The target is an MPN domain-containing protein.

Target sequence: MSQCMLTVATHSIEEMKQHALNGYPYESCGLLVGVRETGVVARFVPCTNVANSARVYTIDAKEHFRAEMAAEDDGYEVIGVMHSHTHSEAYPSPTDVAQAPDPGWHYVIVTLKREVPEVRSFLINSEAPEPAQIEEESISELI

Starting nanobody, numbered sequentially along the chain: QVQLQESGGGLVQPGGSLRLSCAASGTSVGTHLMGWYRQAPGKERELVASILRIGLPVYAESVEGRFTISRDNVKNTLYLQMNSLKPEDTAMYYCRDNTTKSWGQGTQVTVSS

All structures and binding changes here are predicted by a computational model, not measured.

## Design 1: L52T and N98G

The binder's L52 rests against target H64 and F65, and its N98 against target M69. Is predicted binding gained or reduced with L52T and N98G?

Reduced, sharply. The model finds no reliable placement for the binder. Shortening two contacting side chains may leave this interface too little support, though their effects cannot be separated. The starting nanobody remains the working design.

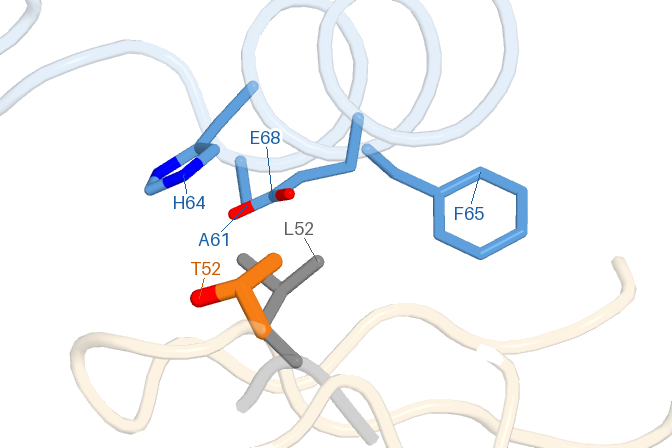
L52T near target H64 and F65, with the old side chain gray, the new one orange and target residues blue. Here and below, any dashes link polar atoms that lie close in one sampled model; the description keeps to bonds found in a majority of the models.

## Design 2: T31R and L52T

Binder T31, in CDR1, has no steady partner, while L52 touches target H64 and F65. Is predicted binding impaired by T31R with L52T?

Yes, severely. R31 finds no lasting contact, and T52 lies against target E68 instead of leucine's partners. Both losses so far share L52T, suggesting that the smaller side chain is costly in these surroundings. Neither edit is kept.

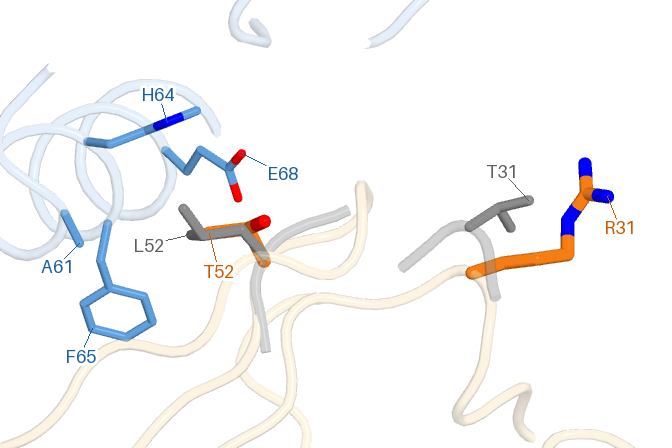
L52T and T31R, with target A61, H64, F65 and E68.

## Design 3: L52T and I54F

In the binder's CDR2, L52 meets target H64 and F65, and I54 meets target H64, P101 and W105. Is the L52T, I54F variant expected to keep, gain or lose binding?

It is likely to gain binding. F54 retains isoleucine's partners, and T52 touches target A61 and H64. Binder R53 gains a salt bridge to target D102 and contact with W105, while binder R96 pairs with target E72. Binder T99 and K101 lose their respective links to target E72 and D73.

An aromatic ring plausibly fits well among histidine, proline and tryptophan rings, and a smaller neighbor may give it room, but neither edit is tested alone. Both enter the working design.

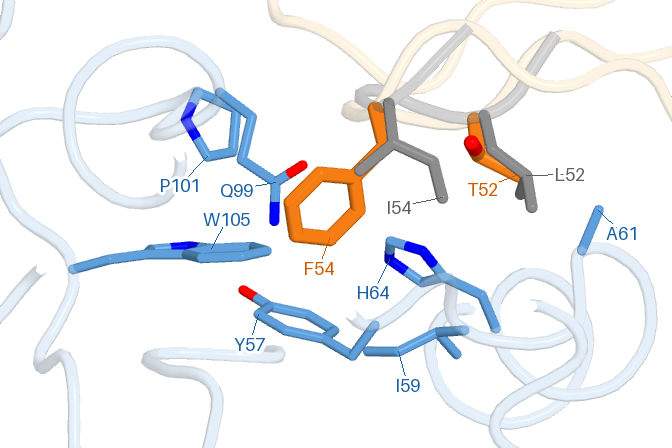
I54F and L52T near target A61, H64, P101 and W105, with the old binder overlaid on the new pose.

## Design 4: T31A and N98Y

Binder T31 grazes target P101, and binder N98 lies against target M69. In what direction, if any, would T31A and N98Y move predicted binding?

Downward. A31 settles against target P101 and Y98 reaches target F65 as well as M69, but binder K101 loses a contact with target E72. The bulky tyrosine may displace that part of CDR3, costing more than its extra packing supplies. The working design stays.

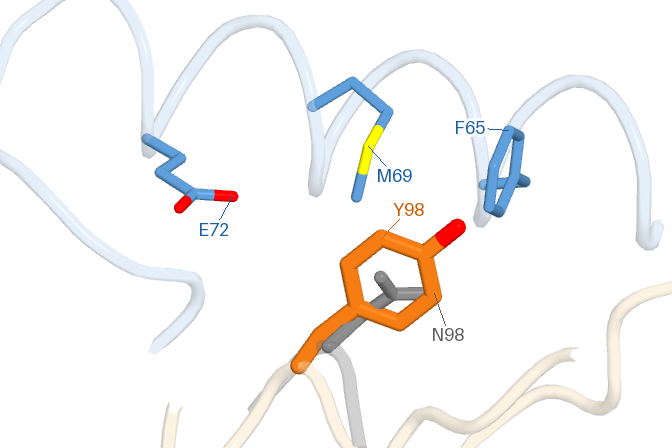
N98Y with target F65, M69 and E72.

## Design 5: S50D and N98I

Binder S50 and N98 sit against target F65 and M69, respectively. Is modelled binding gained or reduced with S50D and N98I?

Greatly reduced, so both edits are dropped. No dependable complex emerges to explain why. One possibility is that aspartate puts a charge against the target's nonpolar F65, shedding water without finding a partner.

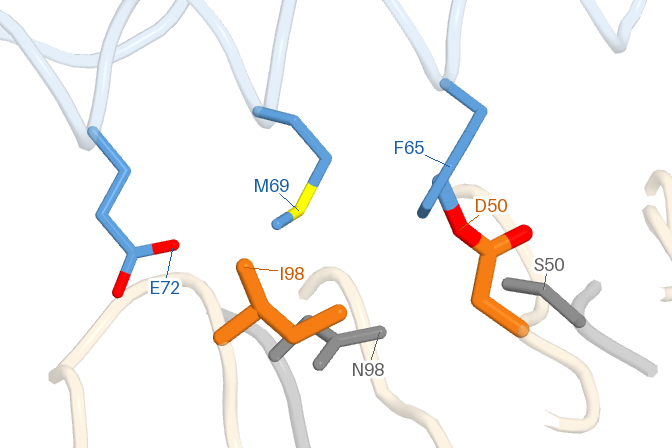
N98I and S50D, with target F65, M69 and E72.

## Design 6: P57E and K101Q

Binder P57 only brushes target A61, while binder K101 leans on target E72. Is computed binding impaired by P57E and K101Q?

Yes, heavily, and the binder's placement becomes uncertain. Glutamine removes a positive charge beside an acidic residue, and replacing proline may loosen CDR2. Either could contribute, and neither edit is kept.

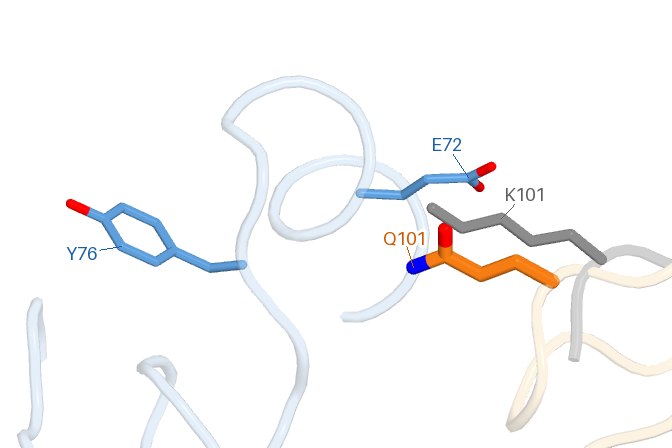
K101Q with target E72 and Y76.

## Design 7: N98S and K101R

In CDR3, binder N98 contacts target M69 and binder K101 contacts target E72. Should we expect N98S with K101R to keep, gain or lose binding?

A gain is predicted. S98 only skims target M69 and E72, while R101 keeps the E72 contact and adds a salt bridge. Arginine's broad charged tip may engage the carboxylate better than lysine does, and the smaller serine may also help. Both join the working design.

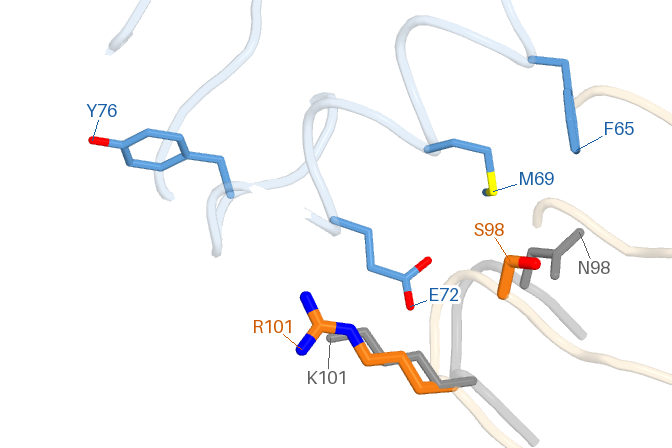
K101R and N98S, with target F65, M69, E72 and Y76.

## Design 8: F54R and V58I

Binder F54 nestles among target H64, P101 and W105, and binder V58 touches target A61 and K62. Which way, if any, would F54R and V58I move predicted binding?

Steeply downward. The binder shifts, and R54 leaves the ring cluster to pair with target D102, pressing against the like-charged target R36. I58 touches target A61 and H64. Lost aromatic packing and charge repulsion probably outweigh the salt bridge, although V58I may share the blame. Both edits are discarded.

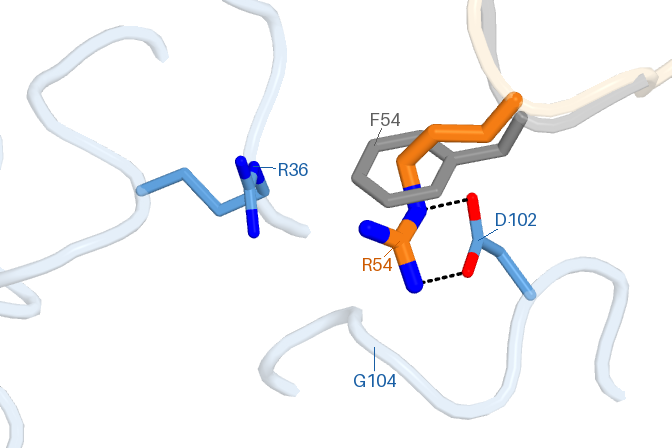
F54R near target R36, D102 and G104, with the old binder overlaid on the new pose.

## Design 9: T31R

Binder T31 now rests on target P101. Is predicted binding gained or reduced with T31R?

Neither; it is essentially unchanged. R31 reaches target P103 and forms a salt bridge with target E127. If this pair is exposed to water, it may barely repay the cost of holding a long side chain still. The working design keeps T31.

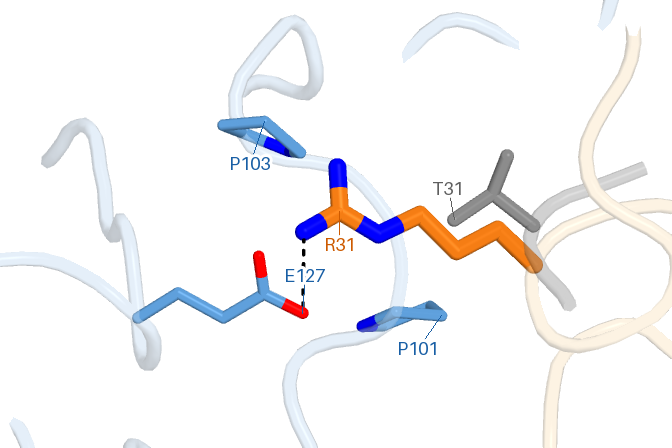
T31R with target P101, P103 and E127.

## Design 10: L56F

Binder L56 makes only glancing contact with target T58, I59 and A61. Is modelled binding impaired by L56F?

No, it is preserved. F56 lies against target T58, but apparently finds no pocket that rewards a larger hydrophobic group. L56 stays.

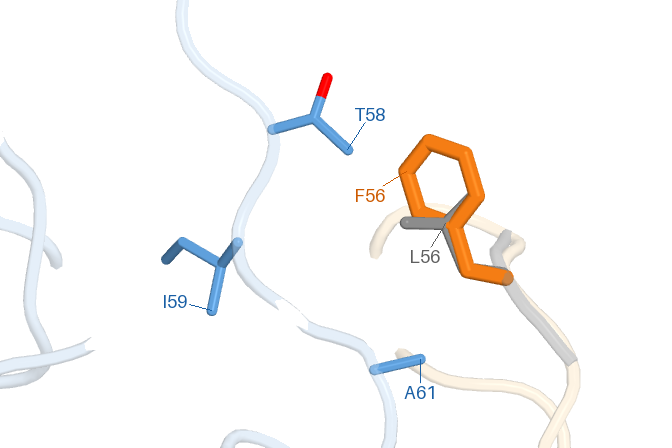
L56F with target T58, I59 and A61.

## Design 11: S50G and P57T

Binder S50 contacts target F65, and binder P57 just reaches target A61. Is the S50G, P57T variant expected to keep, gain or lose binding?

It is likely to lose a great deal. G50 scarcely meets target F65, T57 still only grazes target A61, and the binder shifts, separating its T52 from target H64. Adding glycine and removing proline could each make CDR2 too flexible. Neither edit is carried forward.

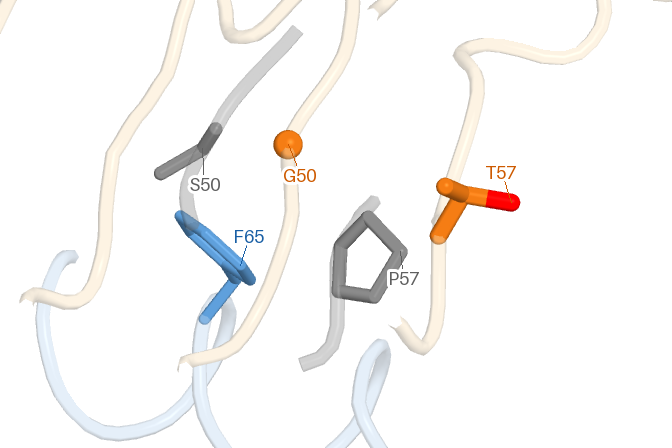
S50G and P57T, with target F65.

## Design 12: T31E and L33M

In CDR1, binder T31 touches target P101, and binder L33 touches target F65 and E68. In what direction, if any, would T31E and L33M move computed binding?

It stays roughly put. M33 keeps leucine's partners, as suits a similarly sized nonpolar side chain. E31 approaches the like-charged target E127, where water may soften the repulsion. The working design is unchanged.

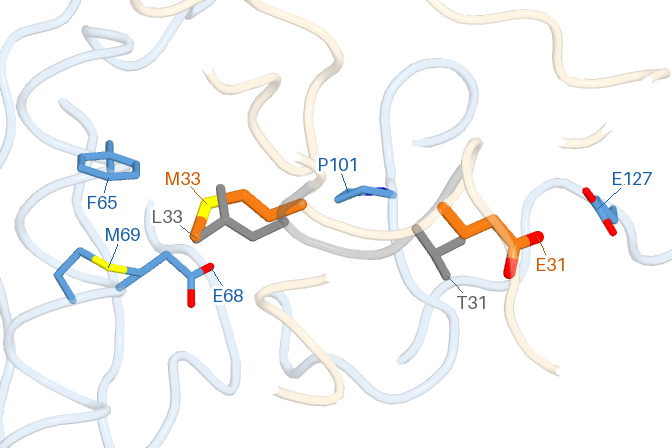
L33M and T31E, with target F65, E68, P101 and E127.

## Design 13: S50T and F54Y

Binder S50 sits on target F65, and binder F54 among target H64, P101 and W105. Is predicted binding gained or reduced with S50T and F54Y?

Neither; it is about the same. Both residues retain those partners, and Y54 adds a hydrogen bond to target Y57. That bond may merely replace one the hydroxyl would make with water. The edits are not adopted.

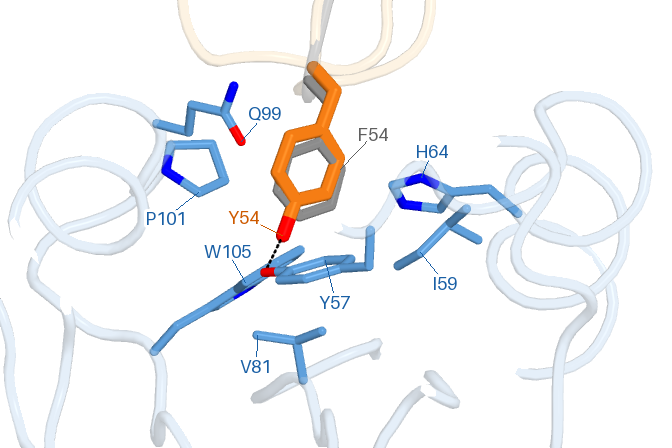
F54Y with target Y57, H64, P101 and W105.

## Design 14: F54K

The binder's F54 ring contacts target H64, P101 and W105. Is predicted binding impaired by F54K alone?

Yes, drastically, and the model no longer settles on a bound arrangement. Lysine offers a charge and no flat face, so this single edit supports the inference that the site prefers a neutral ring. F54 stays.

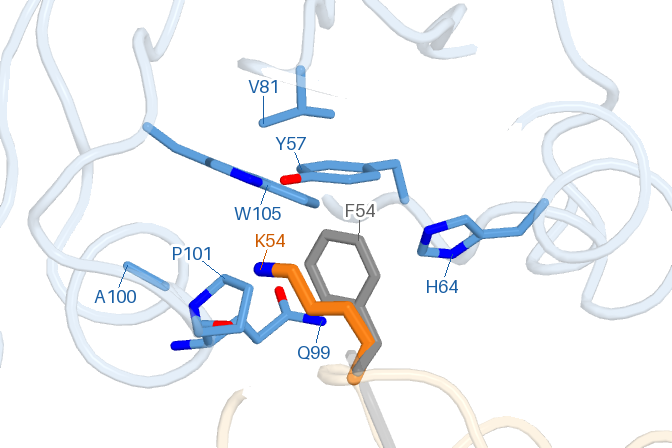
F54K near target H64, V81, P101 and W105, with the variant overlaid on the earlier design's pose.

## Design 15: S98G

Binder S98 lightly brushes target M69 and E72. Would you expect the S98G variant to keep, gain or lose binding?

It is predicted to gain. G98 has no steady target contact. Binder R53 gains packing against target D102 but loses a salt bridge to target E68, and binder L33 leaves target F65. These contacts do not clearly explain the gain; glycine may let CDR3 adopt a less strained shape. S98G enters the working design.

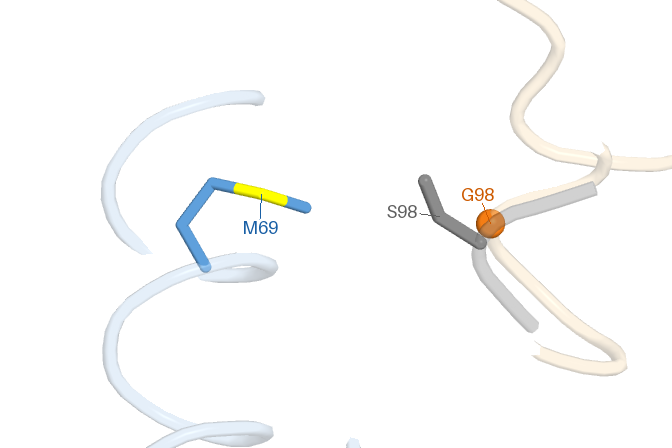
S98G with target M69.

## Design 16: L56E and R96K

Binder L56 skims target T58, I59 and A61, while binder R96 forms a salt bridge with target E72. Which way, if any, would L56E and R96K move modelled binding?

Downward. Yet K96 keeps the salt bridge, E56 touches target T58, and binder L33 regains target F65, so the contacts offer no clear cause. Lysine may pair less effectively, or glutamate may pay for partial burial. Neither edit is kept.

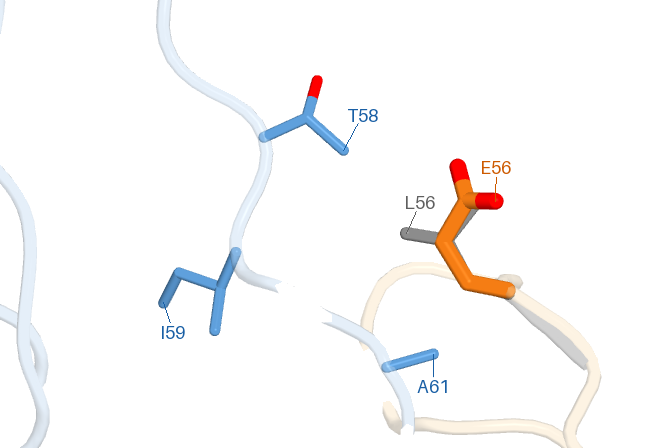
L56E with target T58, I59 and A61.

## What this target wants from a binder

Design 15 is the best overall, with predicted binding far better than the starting nanobody's. It carries L52T, I54F, N98G and K101R.

Final sequence: QVQLQESGGGLVQPGGSLRLSCAASGTSVGTHLMGWYRQAPGKERELVASITRFGLPVYAESVEGRFTISRDNVKNTLYLQMNSLKPEDTAMYYCRDGTTRSWGQGTQVTVSS

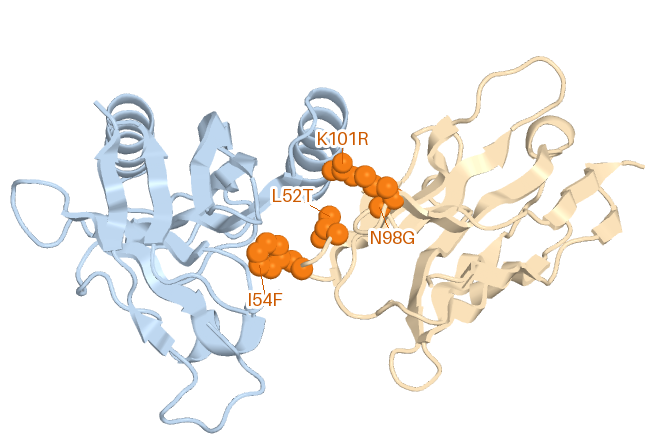
The whole final complex, with the target pale blue, the binder pale orange and side chains that differ from the start as orange spheres.

The predictions favor an aromatic residue at binder position 54, where phenylalanine sits among target H64, V81, P101 and W105. Tyrosine appears acceptable too. Next door, binder R53 lies against target P101 and W105 and pairs with D102. Binder T52 meets target A61 and H64, but its introduction accompanies a gain only alongside I54F.

They also favor positive charge around target E72. Binder R96 and R101 both form salt bridges to it, and R101 hydrogen-bonds to the backbone of target Y76. Between them, binder position 98 does best small, with glycine preferred once the other edits are present.

Uncharged side chains cover the rest of the target helix: binder L47 and S50 meet target F65, binder L33 meets target E68, and binder V58 meets target A61 and K62. New contacts from binder positions 31 and 56 bring no clear predicted benefit.

The predictions argue most directly against positive charge at binder position 54. Paired edits also suggest avoiding aspartate or glycine at 50, replacement of P57, bulky residues at 98, loss of charge at 101, and L56E combined with R96K.